# Shaping an antibody interface against PqqD

How can one binder satisfy both the oily side chains of a helix and the polar backbone of a strand? The first calls for a close fit, the second for well-aligned hydrogen bonds. Both lie within our site on coenzyme PQQ synthesis protein D (PqqD) from Sphingomonadaceae.

Target sequence: MIVRKQGDWLTASVGDEVLMMSADHGTYVGLNAVGARIWTLLDEIDDREDLCARLCEEFTVTPEVCAREVTMFLDALAAQGAIISEPSGGRSP

The binder is an antibody Fv, starting from: VH: QVQLQESGPGLVKPSETLSLTCTVSGFIDDYADYHWVRQAPGKGLEWLGVIYASGIIAYNTPFTSRLTISVDTSKNQFSLKLSSVTAADTAVYYCARSYDDAIDHWGQGTLVTVSS VL: EIVLTQSPDFQSVTPKEKVTITCRASQSVSDKLHWYQQKPDQSPKLLIKHASTLVSGIPSRFSGSGSGTDFTLTINSLEAEDAATYYCQQSKLSPLTFGQGTKLEIK

Folding the sequences together gives this model.
Amino acid sequence: MIVRKQGDWLTASVGDEVLMMSADHGTYVGLNAVGARIWTLLDEIDDREDLCARLCEEFTVTPEVCAREVTMFLDALAAQGAIISEPSGGRSP
Amino acid sequence: QVQLQESGPGLVKPSETLSLTCTVSGFIDDYADYHWVRQAPGKGLEWLGVIYASGIIAYNTPFTSRLTISVDTSKNQFSLKLSSVTAADTAVYYCARSYDDAIDHWGQGTLVTVSS
Amino acid sequence: EIVLTQSPDFQSVTPKEKVTITCRASQSVSDKLHWYQQKPDQSPKLLIKHASTLVSGIPSRFSGSGSGTDFTLTINSLEAEDAATYYCQQSKLSPLTFGQGTKLEIK
Repeated sequence: MIVRKQGDWLTASVGDEVLMMSADHGTYVGLNAVGARIWTLLDEIDDREDLCARLCEEFTVTPEVCAREVTMFLDALAAQGAIISEPSGGRSP
Repeated sequence: QVQLQESGPGLVKPSETLSLTCTVSGFIDDYADYHWVRQAPGKGLEWLGVIYASGIIAYNTPFTSRLTISVDTSKNQFSLKLSSVTAADTAVYYCARSYDDAIDHWGQGTLVTVSS
Repeated sequence: EIVLTQSPDFQSVTPKEKVTITCRASQSVSDKLHWYQQKPDQSPKLLIKHASTLVSGIPSRFSGSGSGTDFTLTINSLEAEDAATYYCQQSKLSPLTFGQGTKLEIK
């Protein structure tokens, strides 16, 4: 599964958290420390399984927990219009 | 079975901050999302924002500059602060829980009146 | 934002009759459409989730159908206790939005 950032988002760091604002819609989203790290990693990693592997290394969690947490996070971002997902080697609809 | 209860002042002066707390019986569910929704007298339902299970917090566009939603898992509470209120913010405020995208539990609601 | 338009806004209905309420979305919400009942001075109550799944404890006279942009809530034999306002709500894309409501009264 390929995951890409979508839209123009203005970000500001507050400690280890991130505030995001959509330049296109004025939408406002807050990310906690783990969410902020995932957002940063999406600049380097576009494969969901690779993202999970990297986060398991960084946060010392089981693969099952990591996969679940990443899925919930990406689903919430998609609901905000901040990411788009597509099958590996597939085409967007 | 989960129950949600709103608490906070029922009267707020214009230009001040409306502050509400929702207490969740039992615990904050790691797989549930928690919402604030309001309803002006005689009007429909208006979604204000959500704390997703993932920890993401999102706000409805008209409220972006005025609304803060937060959670305190140690107290099983989540809160709403709405700054610079006017009479247009008079409403019944509900906290609510969604599971698998559907809002399956609603608090009793609390009327907040914005008046001098 | 996804606008949900319900029809009708208001209906006065006879007990035991079938009632149909529609909800139209301004763009596809797939099956992420839910129905709520709100009686006077009460909190909303979830009736139908994901377009057609009846929630446990809700009477079987309620049913939902549709997908994409066009959805229907049906009450197959109206009871006096069903007098309420009904809302559809989409969870496909933030901001989450509700329909304007349909008020049912008993004749």

All structures and binding effects here are computed predictions, with nothing measured in a laboratory. Numbering is sequential along each chain. Binder residues are marked VH or VL.

## Variant 1: VH Y31K

Against the starting design, the VH Y31K variant is predicted to lose on affinity. In CDR-H1, the tyrosine hydrogen-bonds to target R68 and rests against both R68 and M72. With lysine, the binder cannot be placed reliably. Removing the ring and bringing a positive charge near an arginine are both plausible costs. The tyrosine stays.

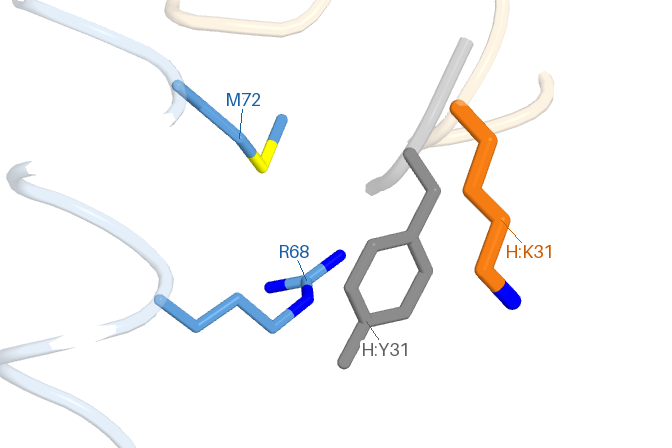
VH Y31K beside target R68 and M72, with the old side chain in gray, the new one in orange and target residues in blue. In every panel, a dashed line is a polar contact in that particular model; a bond that most other predictions lack is treated as absent in the text.

## Variant 2: VH Y52L

The predicted grip of the VH Y52L variant on the target loosens. This CDR-H2 tyrosine lies against target A76 and Q80 and hydrogen-bonds to Q80. Leucine is hydrophobic but has neither a flat ring nor a hydroxyl, which may explain the loss, although its own contacts are uncertain.

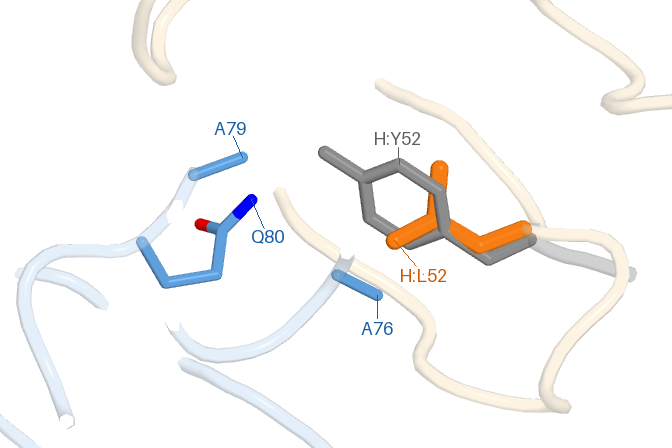
VH Y52L laid onto the earlier design's pose, near target A76, A79 and Q80.

## Variant 3: VH S54D

In the VH S54D variant, the binder's modelled hold on the target is weaker. The small CDR-H2 serine sits against target M72 and F73, and the variant yields no dependable binding geometry. Aspartate would probably have to shed water beside these nonpolar side chains, with little in return.

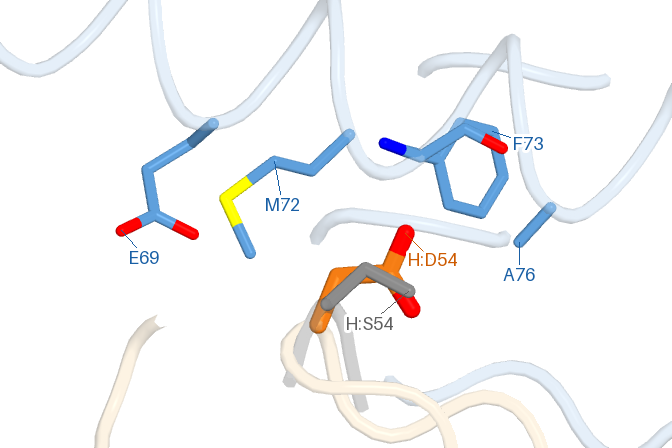
VH S54D with target E69, M72, F73 and A76.

## Variant 4: VH Y59N

I'd call VH Y59N roughly neutral for predicted binding. At this CDR-H2 position, both residues touch target Y28 and form a backbone-to-backbone hydrogen bond with it. That bond uses no side-chain atoms, which may be why the ring is dispensable. With no clear gain, the starting design remains the best design so far.

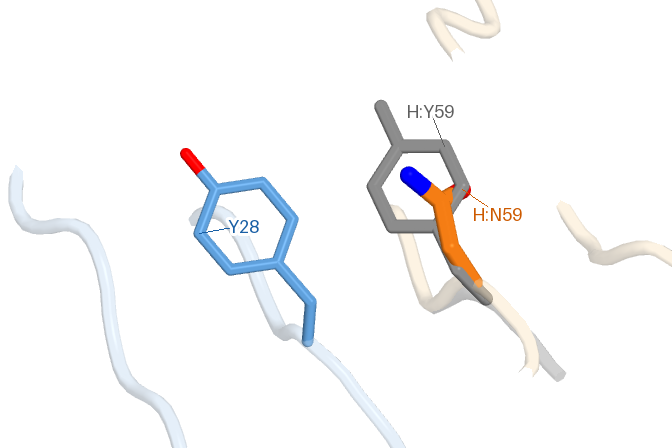
VH Y59N next to target Y28.

## Variant 5: VH D30V and VL S94L

Against the best design so far, the variant with VH D30V and VL S94L loses on computed affinity. VH D30, in CDR-H1, only grazes target M72. VL S94, in CDR-L3, is more involved: it shares a backbone hydrogen bond with target A79 and also hydrogen-bonds to Q80.

The new arrangement is uncertain. Putting a bulky, nonpolar leucine in the serine's place is a reasonable suspect, but neither substitution is tested alone.

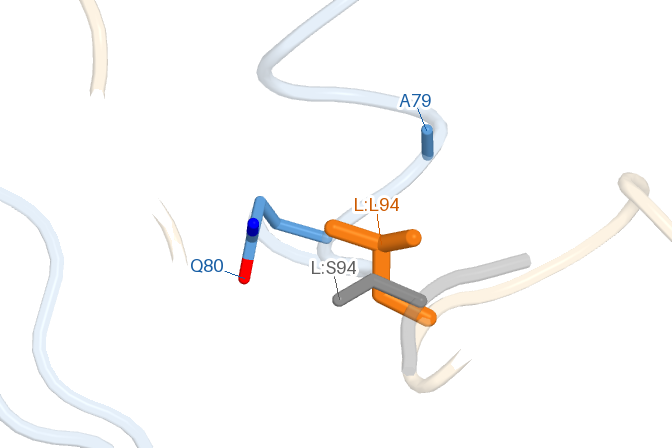
VL S94L near target A79 and Q80.

## Variant 6: VH S54G and VH Y59F

With VH S54G and VH Y59F, the binder's grip is expected to loosen. Glycine removes the side chain that meets target M72 and F73 and makes the loop more flexible. Phenylalanine removes the hydroxyl from the ring beside target Y28. No trustworthy pose emerges, and either change could be responsible.

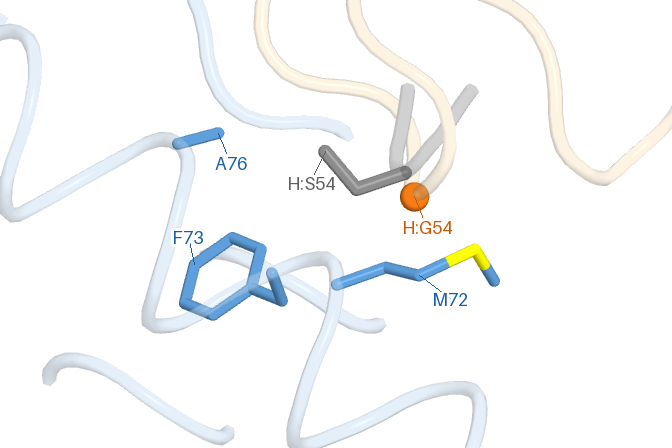
VH S54G with target M72, F73 and A76.

## Variant 7: VH Y31F and VH Y52R

In the variant with VH Y31F and VH Y52R, the predicted hold on the target is weaker. The original tyrosines hydrogen-bond to target R68 and Q80, respectively. Phenylalanine lacks the hydroxyl for such a bond, while arginine puts a flexible, charged chain where a ring meets target A76. Both could hurt, but the model leaves their contacts unresolved.

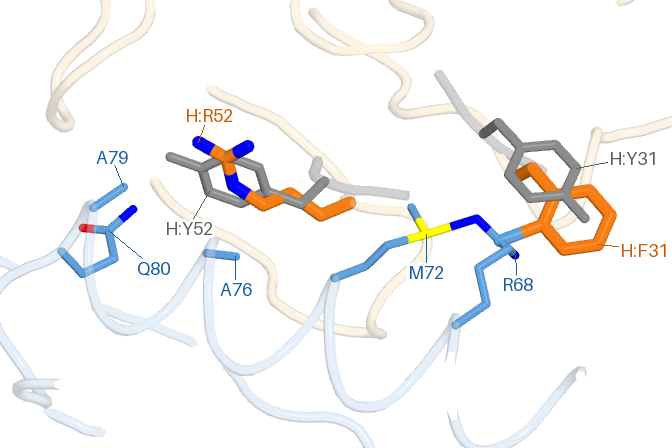
VH Y31F and VH Y52R with target R68, M72, A76, A79 and Q80.

## Variant 8: VH A58W

I'd call VH A58W a predicted loser for binding the target. This CDR-H2 alanine makes only glancing contact with target Y28, V29 and Q80, and the tryptophan variant finds no convincing pose. Light contact need not mean spare room: a large indole may simply not fit.

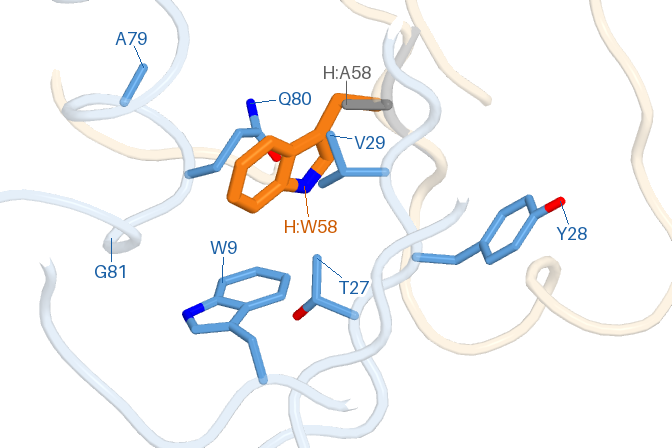
VH A58W laid onto the earlier design's pose, among target residues including T27, Y28, V29 and Q80.

## Variant 9: VH A53L and VH S54D

Against the best design so far, pairing VH A53L with VH S54D loses on predicted affinity. Both original CDR-H2 residues touch target M72, and the serine also meets F73. Where their replacements sit is unclear. Since the aspartate is already unfavorable alone, we learn only that leucine does not rescue it.

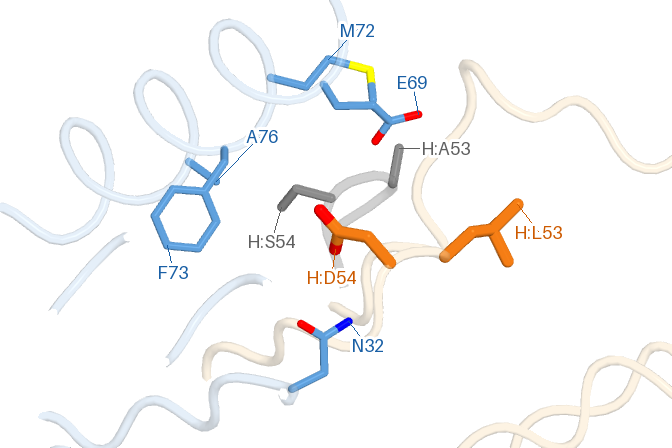
VH A53L and VH S54D laid onto the earlier design's pose, near target N32, E69, M72, F73 and A76.

## Variant 10: VH I57K

The modelled grip of the VH I57K variant on the target tightens. The CDR-H2 isoleucine contributes a backbone hydrogen bond to target G30. Lysine keeps that bond and adds a salt bridge to target E17. Its length and positive charge probably let it reach an acidic partner without disturbing the backbone pairing. VH I57K is carried forward.

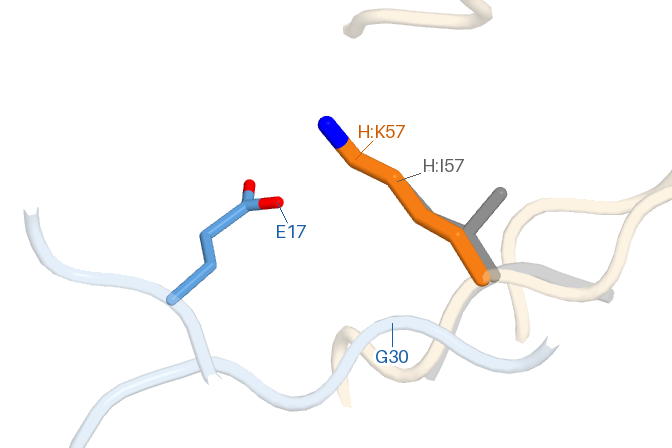
VH I57K with target E17 and G30.

## Variant 11: VL P95N

In the VL P95N variant, the binder's computed hold is much weaker. This CDR-L3 proline nestles against target G26 and T27, and with asparagine the complex is poorly defined. Proline supplies a compact nonpolar surface and restricts the backbone, so the substitution may cost both contact and loop shape.

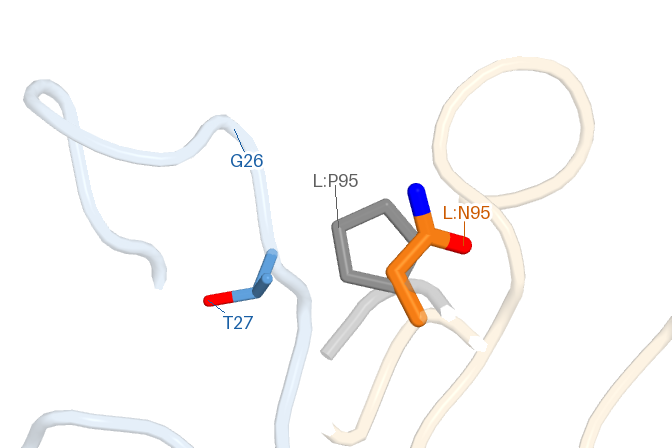
VL P95N beside target G26 and T27.

## Variant 12: VH A58V

I'd call VH A58V a heavy loser for predicted binding. Valine is only modestly larger than the alanine that brushes target Y28, V29 and Q80, yet the variant has no reliable placement. Together with the tryptophan result, this suggests a space too tight even for a small branched side chain.

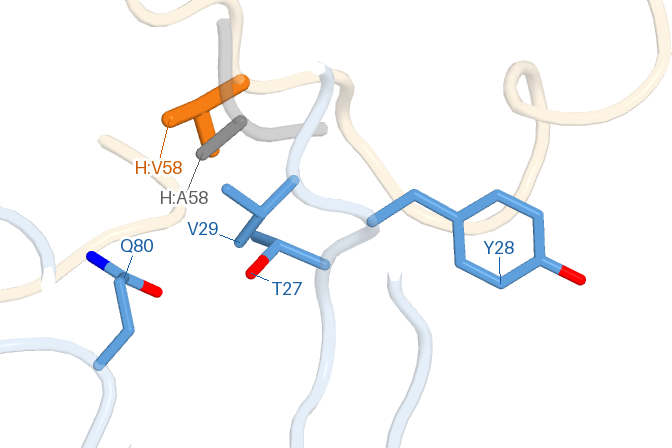
VH A58V among target T27, Y28, V29 and Q80.

## Variant 13: VL P95A

Against the best design so far, the VL P95A variant loses badly on predicted affinity. The ring that meets target G26 and T27 is gone, and the pose is again uncertain. Since neither polar asparagine nor nonpolar alanine can stand in, proline's shape and rigidity seem to be what matter.

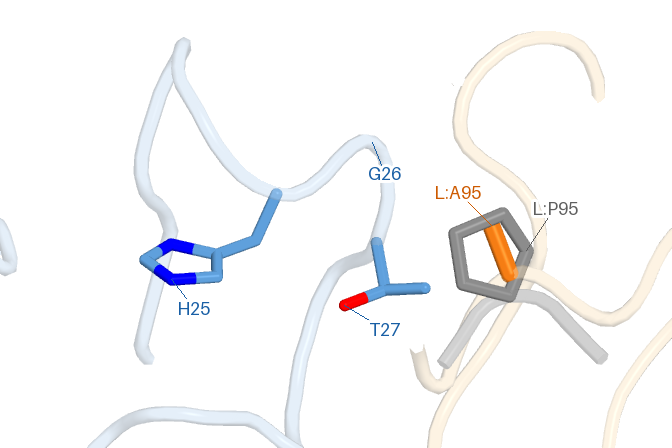
VL P95A near target H25, G26 and T27.

## Variant 14: VH K57V

The predicted grip of the VH K57V variant loosens sharply. Valine cannot form lysine's salt bridge to target E17, and we cannot tell whether the backbone bond to G30 survives. Lost charge may be only part of the explanation, because the uncharged isoleucine of the starting design does support that backbone bond.

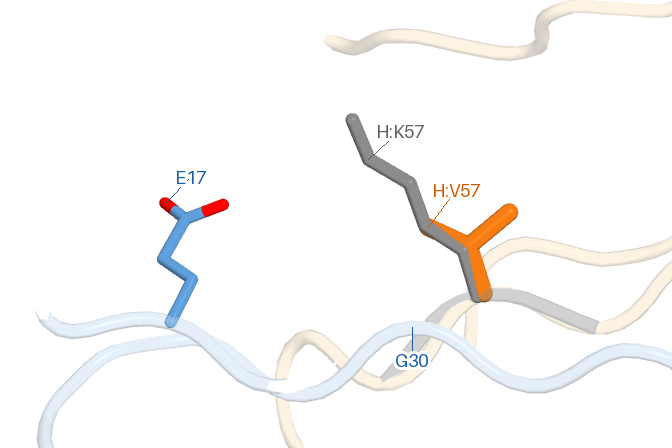
VH K57V with target E17 and G30.

## Variant 15: VH Y59M

In the VH Y59M variant, the binder's hold on the target is predicted to be stronger. Like tyrosine and asparagine, methionine lies against target Y28 and keeps the backbone hydrogen bond, so the contacts do not explain the gain. Its flexible, nonpolar chain may fit the target's ring more comfortably. VH Y59M joins VH I57K in the best design so far.

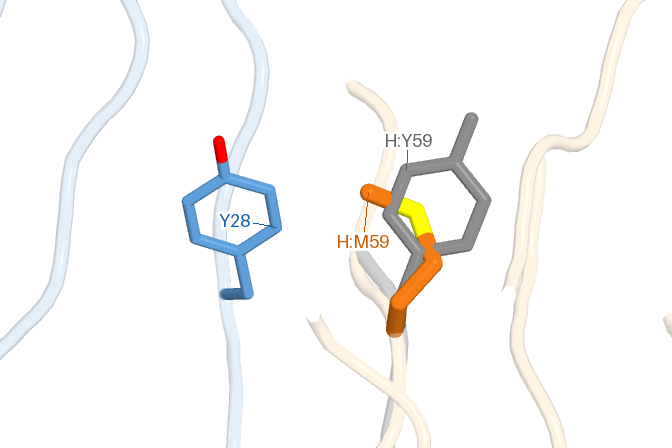
VH Y59M next to target Y28.

## Variant 16: VH I56L and VL K92L

I'd call VH I56L with VL K92L a big winner for predicted binding. In CDR-H2, VH I56 occupies a hydrophobic patch formed by target L31, F73, A76 and L77. Leucine, which branches farther from the backbone, keeps these contacts and also reaches target V29. Elsewhere, framework residue VH F63 gains a backbone hydrogen bond to target Y28.

In CDR-L3, VL position 92 only skims target A79, before and after. The contacts thus point toward a better fit at VH position 56, but the substitutions are not tested separately, so neither can take the credit. Both are carried forward.

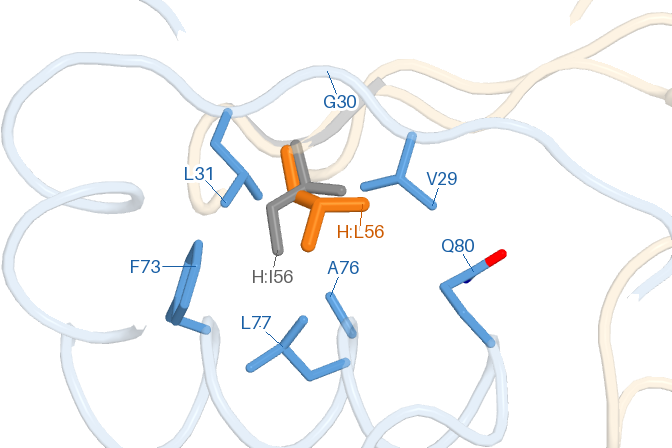
VH I56L among target residues including V29, L31, F73, A76 and L77.

## Variant 17: VL S94P

Against the best design so far, the VL S94P variant loses heavily on computed affinity. The serine now touches target T27, besides hydrogen-bonding to the A79 backbone and to Q80. Proline merely leans on Q80. It has neither a backbone NH nor a hydroxyl, which plausibly accounts for the missing bonds.

VH Y31 also loses contact with target R68. The salt bridge from VH K57 to target E17, absent from the model of the best design so far, reappears but evidently does not compensate.

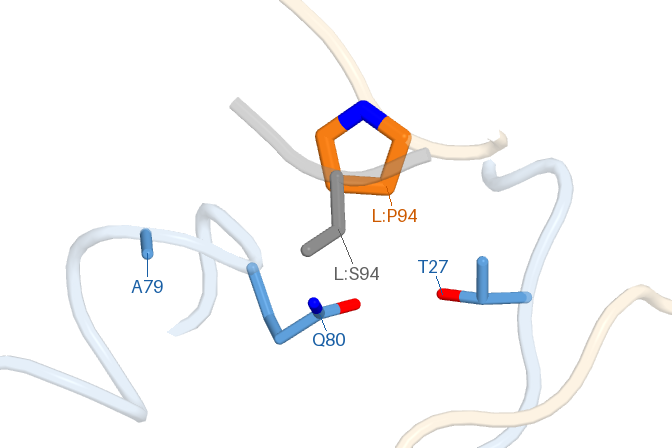
VL S94P with target T27, A79 and Q80.

## Variant 18: VH S54W

The modelled grip of the VH S54W variant loosens greatly. Serine fits against target M72 and F73, whereas tryptophan contacts target E69 instead. An aromatic ring might seem suited to nonpolar neighbors, but this one appears too large for the space. The serine stays.

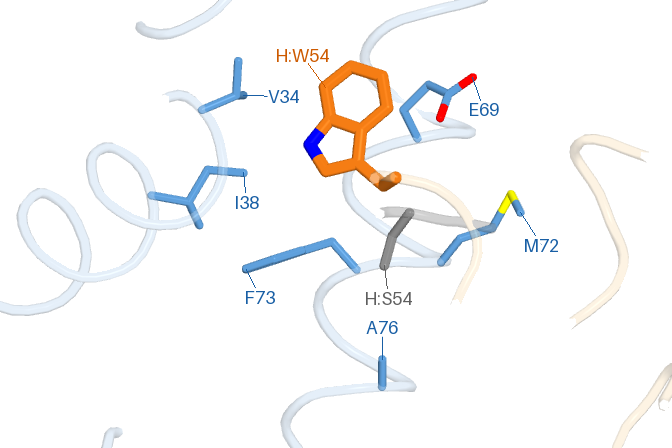
VH S54W among target V34, I38, E69, M72, F73 and A76.

## The resulting design

The overall best is variant 16, which carries VH I56L, VH I57K, VH Y59M and VL K92L. It is predicted to bind far better than the starting design, and its interface is modelled with confidence.

Final sequence: VH: QVQLQESGPGLVKPSETLSLTCTVSGFIDDYADYHWVRQAPGKGLEWLGVIYASGLKAMNTPFTSRLTISVDTSKNQFSLKLSSVTAADTAVYYCARSYDDAIDHWGQGTLVTVSS VL: EIVLTQSPDFQSVTPKEKVTITCRASQSVSDKLHWYQQKPDQSPKLLIKHASTLVSGIPSRFSGSGSGTDFTLTINSLEAEDAATYYCQQSLLSPLTFGQGTKLEIK

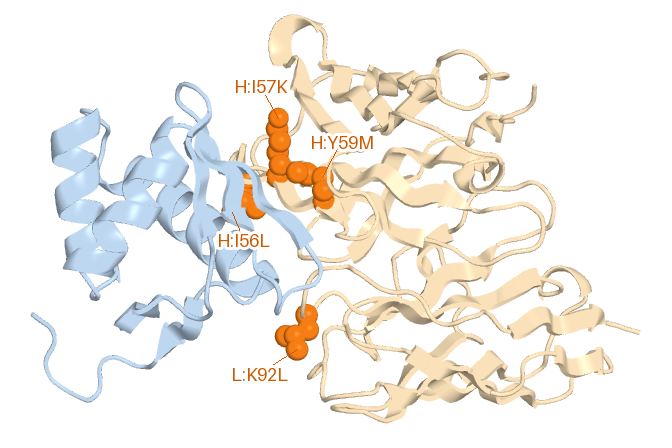
The whole final complex, with the target in pale blue, the binder in pale orange and side chains that differ from the start as orange spheres.

## What this target wants from a binder

The predictions favor a CDR-H2 that engages strand and helix together. VH K57 and VH M59 pair through their backbones with target G30 and Y28, and framework residue VH T61 extends the pairing to target G26. VH L56 fills the hydrophobic patch between strand and helix, though its benefit is seen only together with VL L92.

Side chains matter along that paired stretch too. Methionine does best of those tried at VH position 59. Lysine is favored at VH position 57, although its salt bridge to target E17 is missing from the final model.

Around this core, the predictions favor keeping VH Y31 against target R68 and VH Y52 against A76 and Q80, with small residues at VH S54 and VH A58. In CDR-L3, they favor the hydrogen bonds of VL S94 and the rigid ring of VL P95.

They argue against negative charge or great bulk at VH position 54, enlarging VH A58, placing lysine beside target R68, introducing proline at VL position 94 and removing it at VL position 95.